# Mutating a nanobody against a helical face of an HMA domain protein

The surface covered by this nanobody lay along two helical stretches of an HMA domain-containing protein from a Sphingobacteriales bacterium. It mixed nonpolar side chains with polar and charged ones.

Target sequence: MLEIFKTDVTNKEQASSIICLLNQHIPHCKVNFDLHDCDKILRVTGDSIPVNTIIKLISANGITCIQLN

Starting nanobody: EVQLQASGGGLVQPGGSLRLSCAASGITGKINFESWYRQAPGKQREVVATIFSNGGTFYQDSVEGRFTISRDMAKNTVYLQMNSLKPEDTAVYFCNAVILSNGIKEYWGQGTQVTVSS

A model of the two together, with the target as the first chain:
């Protein structure tokens, strides 16, 4: 399965920090960023993707995270 | 060299409380976030709580409402206040810090044993 999220990350270091955070909290999923997209897209793949946990976790770090359909 | 020193574990009865401490030294960059993990015998390490540089926090569902993560900036120390402890909370607890310094680096402290037993 694939879920995508619009974020407001601004640089590679912030994106790497979020990837590290998600690898700690949802190690069963694969995570990557497309920073060249205007929406700064976070992509998550896995068998069971905890969408609410991802949004809660990233938002607690002060980063906007909105699920895209 | 970044070093994390975890302490405060012990033996406590169900319903009791403990406060864990994770003191950091040798920091040469910006701490991005810090976490407490735990590992029970025969199980994989799991994240329990995280605190971010902005003060935001996240808790695993099983501890939310009972555990509180906090930070003393002057002491470079992160705390985990554990209330209403249950036998299921028995584990070795580890602290972890992710530091932004010319790249992302992750550091681990030594474990501290928490035992909840009647």
């Amino acid at each position: 399965m694939l879920e995508i999220f619009k974020t407001d990350v601004t640089n590679k270091e912030q994106a790497s920090s979020i990837i590290c955070l998600l690898n700690q909290h949802i190690p069963h999923c694969k995570v990557n960023f497309d920073l060249h997209d205007c929406d700064k897209i976070l992509r998550v793949t896995g068998d069971s993707i905890p969408v609410n946990t991802i949004i809660k976790l990233i938002s607690a770090n002060g980063i906007t995270c909105i699920q895209l359909n | 060299e970044v070093q994390l020193q975890a302490s405060g574990g012990g033996l406590v009865q169900p319903g009791g409380s403990l406060r864990l401490s994770c003191a950091a030294s040798g920091i040469t960059g910006k701490i991005n976030f810090e976490s407490w993990y735990r590992q029970a015998p025969g199980k994989q390490r799991e994240v329990v709580a995280t605190i971010f540089s902005n003060g935001g926090t996240f808790y695993q569902d099983s501890v939310e409402g009972r555990f509180t993560i906090s930070r003393d900036m002057a002491k470079n120390t992160v705390y985990l206040q554990m209330n209403s402890l249950k036998p299921e909370d028995t584990a070795v607890y580890f602290c972890n810090a992710v530091i932004l310094s010319n790249g992302i680096k992750e550091y681990w402290g030594q474990g501290t044993q928490v035992t909840v037993s009647s």

Residues are numbered sequentially along each chain, not by an antibody scheme. One target stretch presented Glu13, Ser16, Ser17, Cys20, Leu21, Gln24 and His25, mainly to the binder's CDR1 and CDR3 loops and framework. The other presented Lys56, Leu57, Ala60 and Asn61, mainly to CDR2.

All structures and outcomes below were computed predictions of the interface, not measurements. Each trial mutated the parent, meaning the best binder so far, and was compared with it.

## Trial 1: F33W/I104V

Phe33 in CDR1 rested on the target's Cys20, Leu21 and Gln24, and Ile104 in CDR3 on its Ser16, Ser17 and Cys20. Predicted affinity rose, and both mutations were kept.

Trp33 covered target Ser17, Cys20 and Leu21 and hydrogen-bonded to Gln24, which binder Tyr37 released. Val104 retained Cys20. Tryptophan's broader ring and NH donor plausibly helped, although its effect was not isolated.

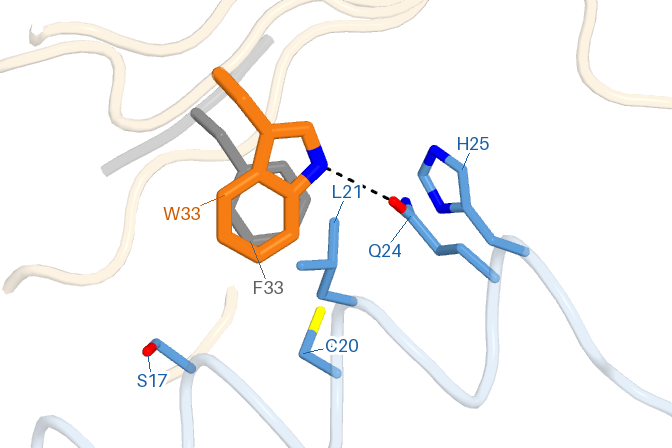
F33W, with the old side chain gray, the new one orange, and target Ser17, Cys20, Leu21, Gln24 and His25 blue. Throughout, dashed lines are the polar contacts of just the one model drawn; the text follows the consensus of the predictions, so the two can differ.

## Trial 2: S35G/T57V

Ser35 in CDR1 only grazed target His25, as Thr57 in CDR2 did target Ala60. The variant came out behind in the prediction.

Gly35 made no lasting contact, Val57 stayed peripheral, and the binder's hydrogen bonding to target Gln24 lost Asn96 while regaining Tyr37. Glycine may have loosened the supporting backbone.

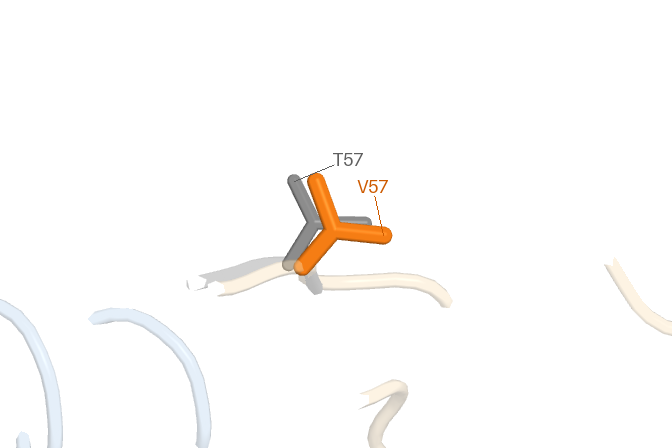
T57V, with no target residue near enough to be drawn.

## Trial 3: F52G/L100I

Phe52 in CDR2 lay against target Leu21, Ala60 and Asn61, and Leu100 in CDR3 against target Ser17. Computed binding went down sharply.

Gly52 scarcely reached Ala60 and Asn61, whereas Ile100 met target Glu13 and Ser17. The likelier cause was removal of a ring that had bridged both helices.

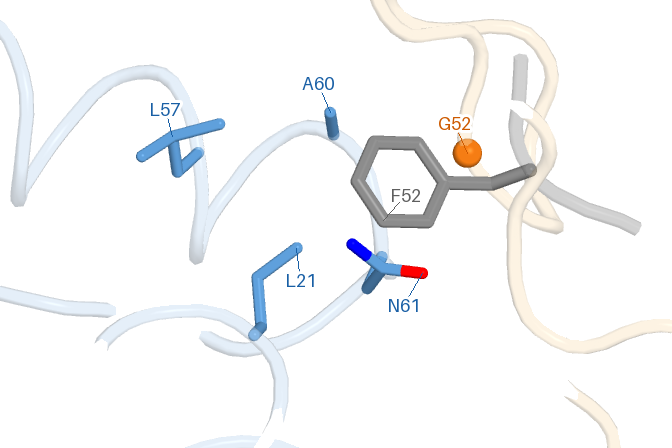
F52G beside target Leu21, Leu57, Ala60 and Asn61.

## Trial 4: T57S/F58N

In CDR2, Thr57 skimmed target Ala60, while Phe58 spread across target His25, Thr53, Lys56 and Leu57. The pair was predicted to be severely damaging.

The binder could not be placed reliably, so its new contacts were unknown. A polar amide may have been a poor neighbor for the target's Leu57.

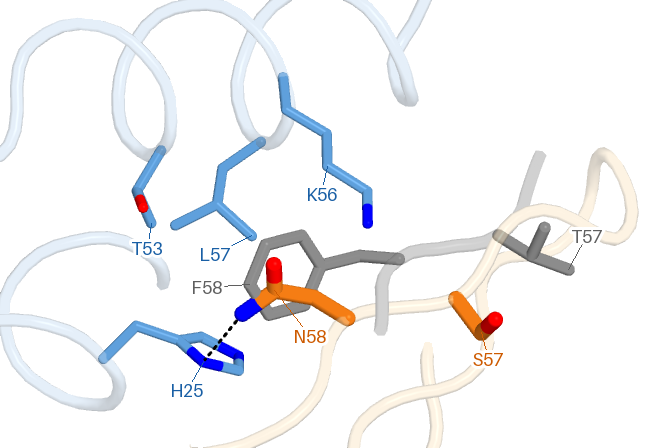
T57S/F58N with target His25, Thr53, Lys56 and Leu57.

## Trial 5: F52L/F58M

Both CDR2 rings were replaced: Phe52, on target Leu21, Ala60 and Asn61, and Phe58, on target His25, Thr53, Lys56 and Leu57. This design underperformed in silico.

The binder shifted. Leu52 now met Lys56 and Ala60, and Met58 held His25 and Leu57. Binder Asp61 lost its salt bridge to target Lys56, and binder Asn96 its hydrogen bond to target Gln24. Hydrophobic character alone apparently did not preserve the fit.

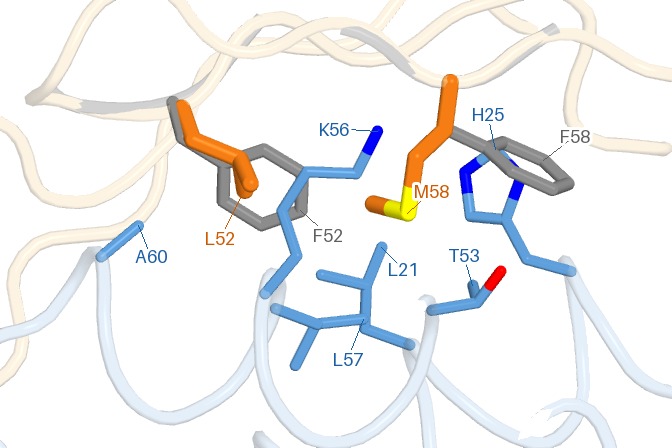
F52L/F58M near target Leu21, His25, Lys56, Leu57 and Ala60, with the parent superimposed on the new pose.

## Trial 6: G56A/F58G

Gly56 in CDR2 lay just within reach of target Ala60, and Phe58 covered target His25, Thr53, Lys56 and Leu57. Predicted affinity fell steeply.

No dependable binding arrangement emerged. Gly58 left no side chain to cover Leu57, and Ala56 may have restricted a backbone turn.

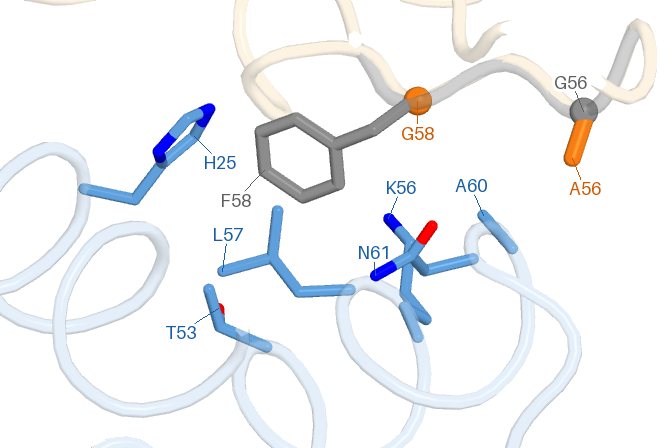
G56A/F58G overlaid on the parent's pose, near target His25, Lys56, Leu57 and Ala60.

## Trial 7: F52Y/G56N/F58L

Within CDR2, Phe52 contacted target Leu21, Ala60 and Asn61, Gly56 brushed Ala60, and Phe58 contacted target His25, Thr53, Lys56 and Leu57. The variant came out far behind in the prediction.

Its placement was too uncertain to interpret. Tyrosine's hydroxyl might have been hard to accommodate near Leu21, but any of the mutations could have contributed.

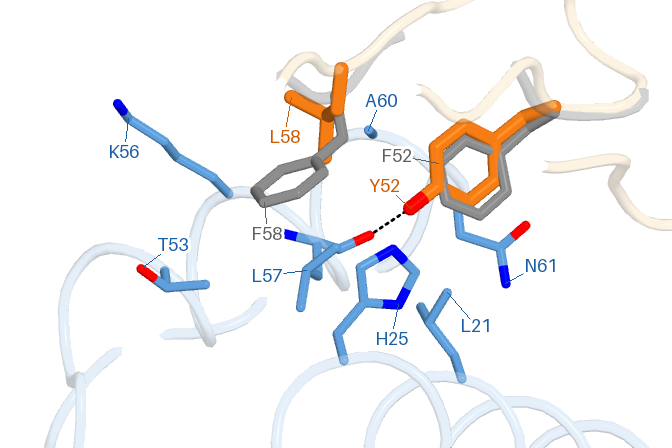
F52Y and F58L among target Leu21, His25, Leu57, Ala60 and Asn61.

## Trial 8: S35R/E106R

Ser35 in CDR1 lightly touched target His25, and Glu106 in CDR3 hydrogen-bonded to target Gln24. Computed binding went down a long way.

The prediction gave no trustworthy complex. Arginine is long and charged, and at position 35 it may have crowded a space previously occupied by a small serine.

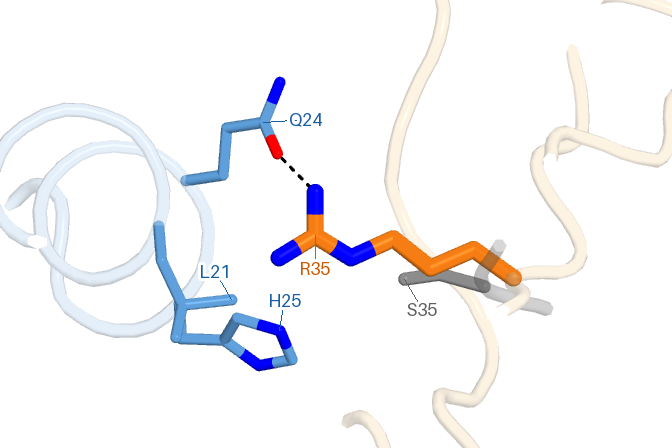
S35R beside target Leu21, Gln24 and His25.

## Trial 9: K105R/E106Q

In CDR3, Lys105 had no persistent target contact, while Glu106 hydrogen-bonded to target Gln24. The variant outperformed the parent in silico and replaced it.

Arg105 also stayed clear of the target. Gln106 kept the hydrogen bond and added contact with target Cys20. Binder Tyr37 bonded to Gln24 again, and binder Leu100 reached target Glu13. A neutral amide was probably easier to bury than a carboxylate, though Arg105 could have helped indirectly.

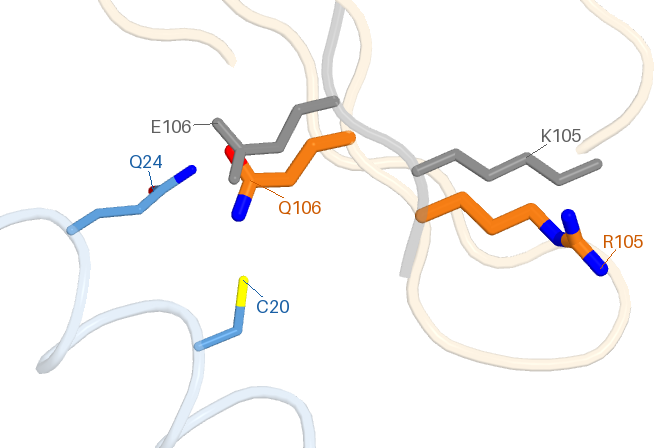
K105R/E106Q with target Cys20 and Gln24.

## Trial 10: N96Y/L100R

Also in CDR3, Asn96 hydrogen-bonded to target Gln24, and Leu100 leaned on target Glu13. Predicted affinity fell.

Arg100 formed a salt bridge with Glu13, but Tyr96 only pressed against Gln24. Binder Ser35 gained a hydrogen bond to Gln24, while Trp33 lost its packing there. Rearrangement around this glutamine may have outweighed the new charge pair.

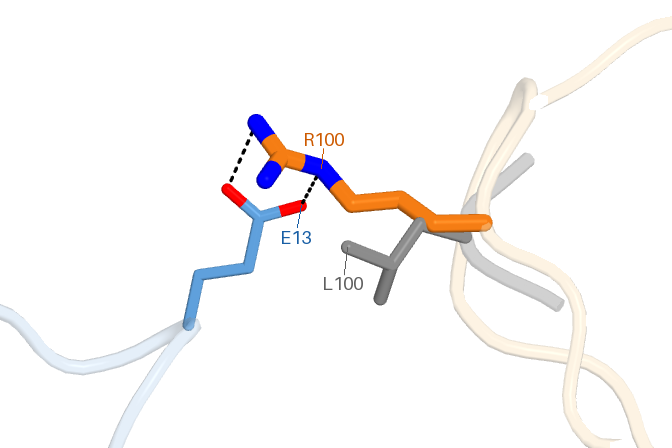
L100R next to target Glu13.

## Trial 11: N32D/F58I/Y59D

Asn32 in CDR1 grazed target Ser17 and Asn61. In CDR2, Phe58 now rested on target His25, Thr53 and Leu57, and Tyr59 brushed target Lys56. The combination underperformed badly in silico.

Ile58 met Lys56 and Leu57, neither aspartate found a steady partner, and binder Glu64 lost its salt bridge to Lys56. Unpaired charges near the interface may have been costly.

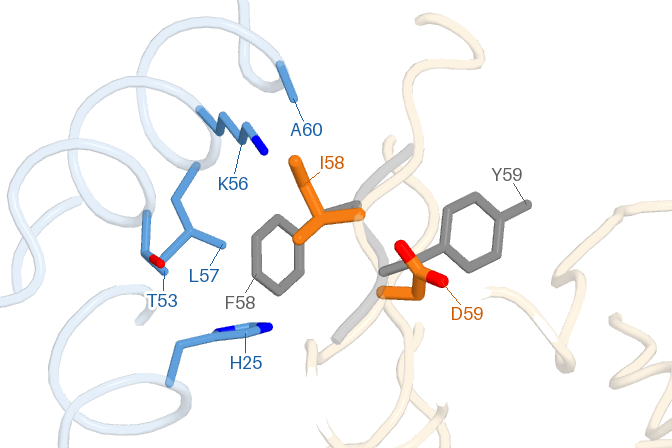
F58I and Y59D with target His25, Thr53, Lys56, Leu57 and Ala60.

## Trial 12: W33P/V98P

Trp33 in CDR1 covered target Ser17, Cys20, Leu21 and Gln24, hydrogen-bonding to the last, while Val98 in CDR3 touched Cys20. The prolines were predicted to be highly damaging.

The binder's position was left unresolved. Proline lacks a backbone NH and limits backbone angles, so these mutations probably distorted the scaffold as well as removing the indole.

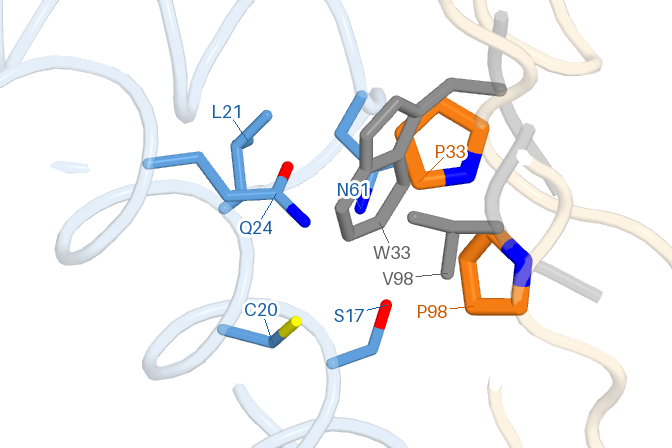
W33P/V98P near target Ser17, Cys20, Leu21 and Gln24.

## Trial 13: T57S/F58Q

In CDR2, Thr57 sat at the fringe of target Ala60, and Phe58 lay over target His25, Thr53 and Leu57. There was a large fall in predicted affinity.

Gln58 touched Leu57 and hydrogen-bonded to target Lys56, which lost its salt bridge with binder Glu64. Binder Val98 also left target Cys20. As in trial 4, an amide seemed unsuited to position 58, although T57S accompanied both attempts.

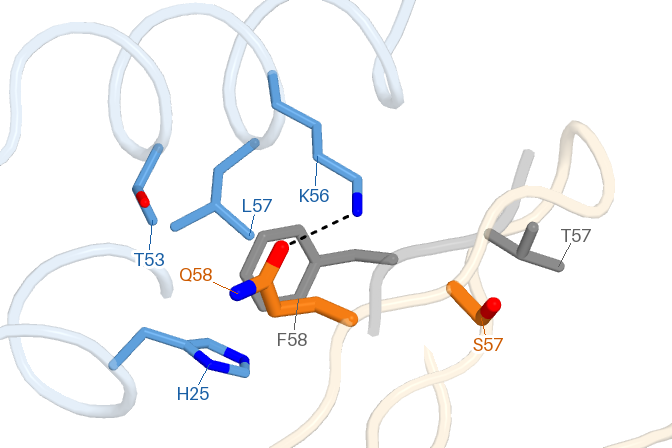
T57S/F58Q beside target His25, Thr53, Lys56 and Leu57.

## Trial 14: N32L/T57V/F58V

Asn32 in CDR1 skimmed target Ser17 and Asn61. In CDR2, Thr57 skimmed target Ala60, and Phe58 covered target His25, Thr53 and Leu57. Computed binding went up, and all three mutations were carried forward.

Leu32 and Val57 remained marginal, Val58 kept only Leu57, and the salt bridge from binder Glu64 to target Lys56 disappeared. These contacts did not explain the gain, but they showed that a ring at position 58 was dispensable in this combination.

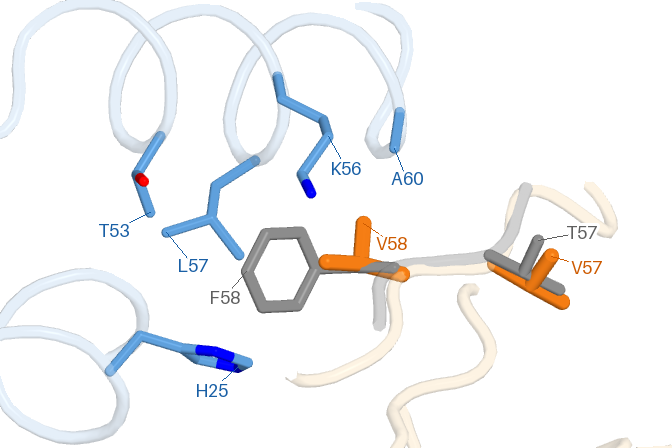
T57V and F58V with target His25, Thr53, Lys56, Leu57 and Ala60.

## Trial 15: F52V/N96S

Phe52 in CDR2 spanned target Leu21, Ala60 and Asn61, and Asn96 in CDR3 hydrogen-bonded to target Gln24. In the prediction, the variant finished far behind.

Val52 retained only Asn61, Ser96 made no stable contact, and CDR3 lost packing against target Glu13, Ser16 and Cys20. Both replacements were probably too short to do their predecessors' jobs.

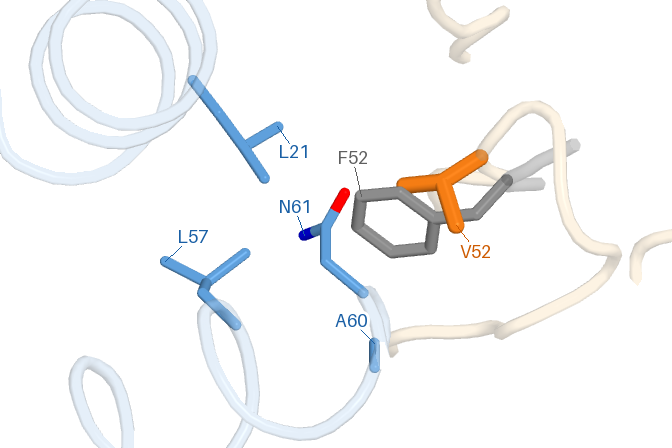
F52V near target Leu21, Leu57, Ala60 and Asn61.

## Trial 16: L100N/V104I

In CDR3, Leu100 touched target Glu13, and Val104 now lay along target Ser16, Ser17 and Cys20. The mutations were predicted to be tolerated, with essentially no change, and the parent was retained.

Asn100 hydrogen-bonded to Glu13, and Ile104 covered the same residues as valine. This edge of the interface appeared to accept either polar or nonpolar contact with Glu13.

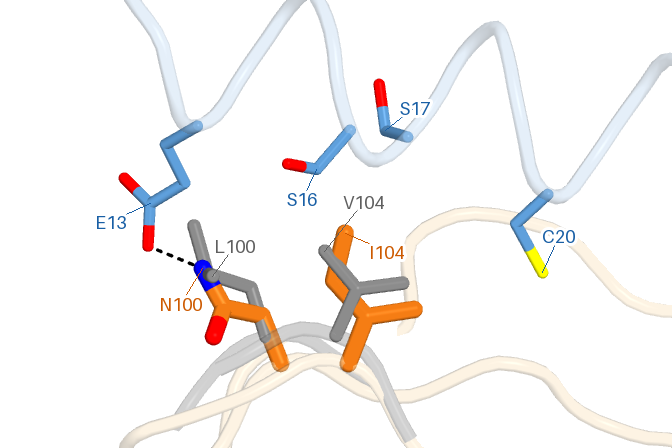
L100N/V104I with target Glu13, Ser16, Ser17 and Cys20.

## Trial 17: W33S/F52Y

Trp33 in CDR1 engaged target Ser17, Cys20, Leu21 and Gln24, while Phe52 in CDR2 engaged target Leu21, Ala60 and Asn61. Computed binding went down heavily.

No reliable placement was found. Serine presumably could not replace the indole's broad surface, and Tyr52, also present in trial 7, may have added to the loss.

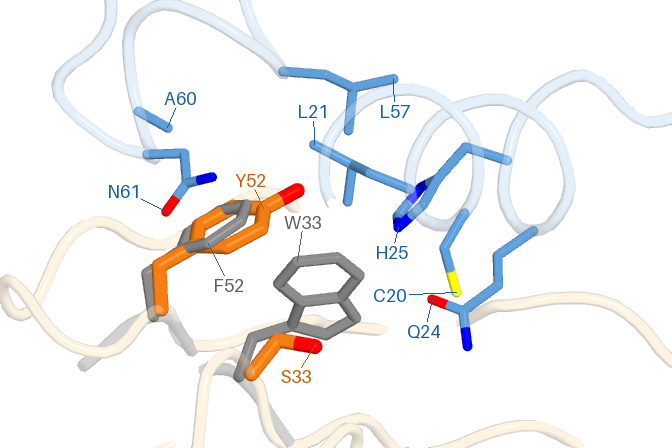
W33S/F52Y overlaid on the parent's pose, near target Cys20, Leu21, Gln24, Ala60 and Asn61.

## The resulting design

The best design came from trial 14 and carried N32L/F33W/T57V/F58V/I104V/K105R/E106Q. It far outperformed the starting nanobody in silico, and its interface was predicted with confidence.

Final sequence: EVQLQASGGGLVQPGGSLRLSCAASGITGKILWESWYRQAPGKQREVVATIFSNGGVVYQDSVEGRFTISRDMAKNTVYLQMNSLKPEDTAVYFCNAVILSNGVRQYWGQGTQVTVSS

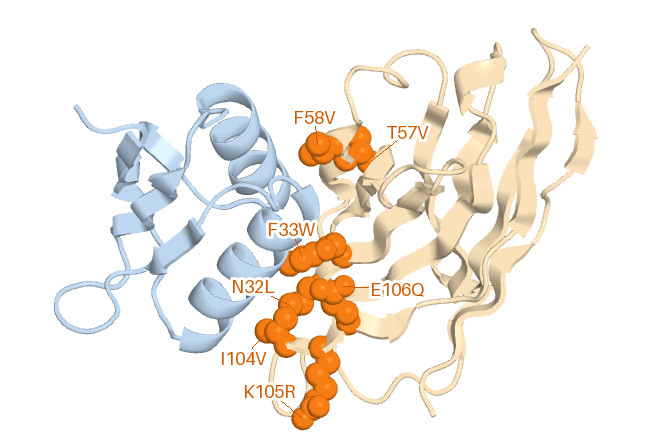
The final complex, with the target pale blue, the binder pale orange, and side chains that differ from the start as orange spheres.

## What this target wanted from a binder

The predictions favored aromatic side chains around target Leu21: binder Trp33 along the first helix and Phe52 bridging to the second. They also favored neutral hydrogen-bonding partners for target Gln24, supplied by binder Trp33, Tyr37, Asn96 and Gln106. Binder Thr50 bonded to target His25, and binder Asn54 to the backbone of target Ala60.

Compact nonpolar side chains served around this center, with binder Val98 and Val104 on target Cys20, Val47 on target His25, and Val58 on target Leu57. Position 58 followed no simple size rule, since valine was the only replacement found in an improved design. Position 100 accepted leucine or, alongside Ile104, asparagine.

The predictions disfavored designs that replaced binder Trp33, Phe52 or Asn96, put glycine or an amide at position 58, altered Ser35, or introduced prolines or unpaired aspartates near the interface. Because mutations always came in groups, these preferences were inferred from combinations.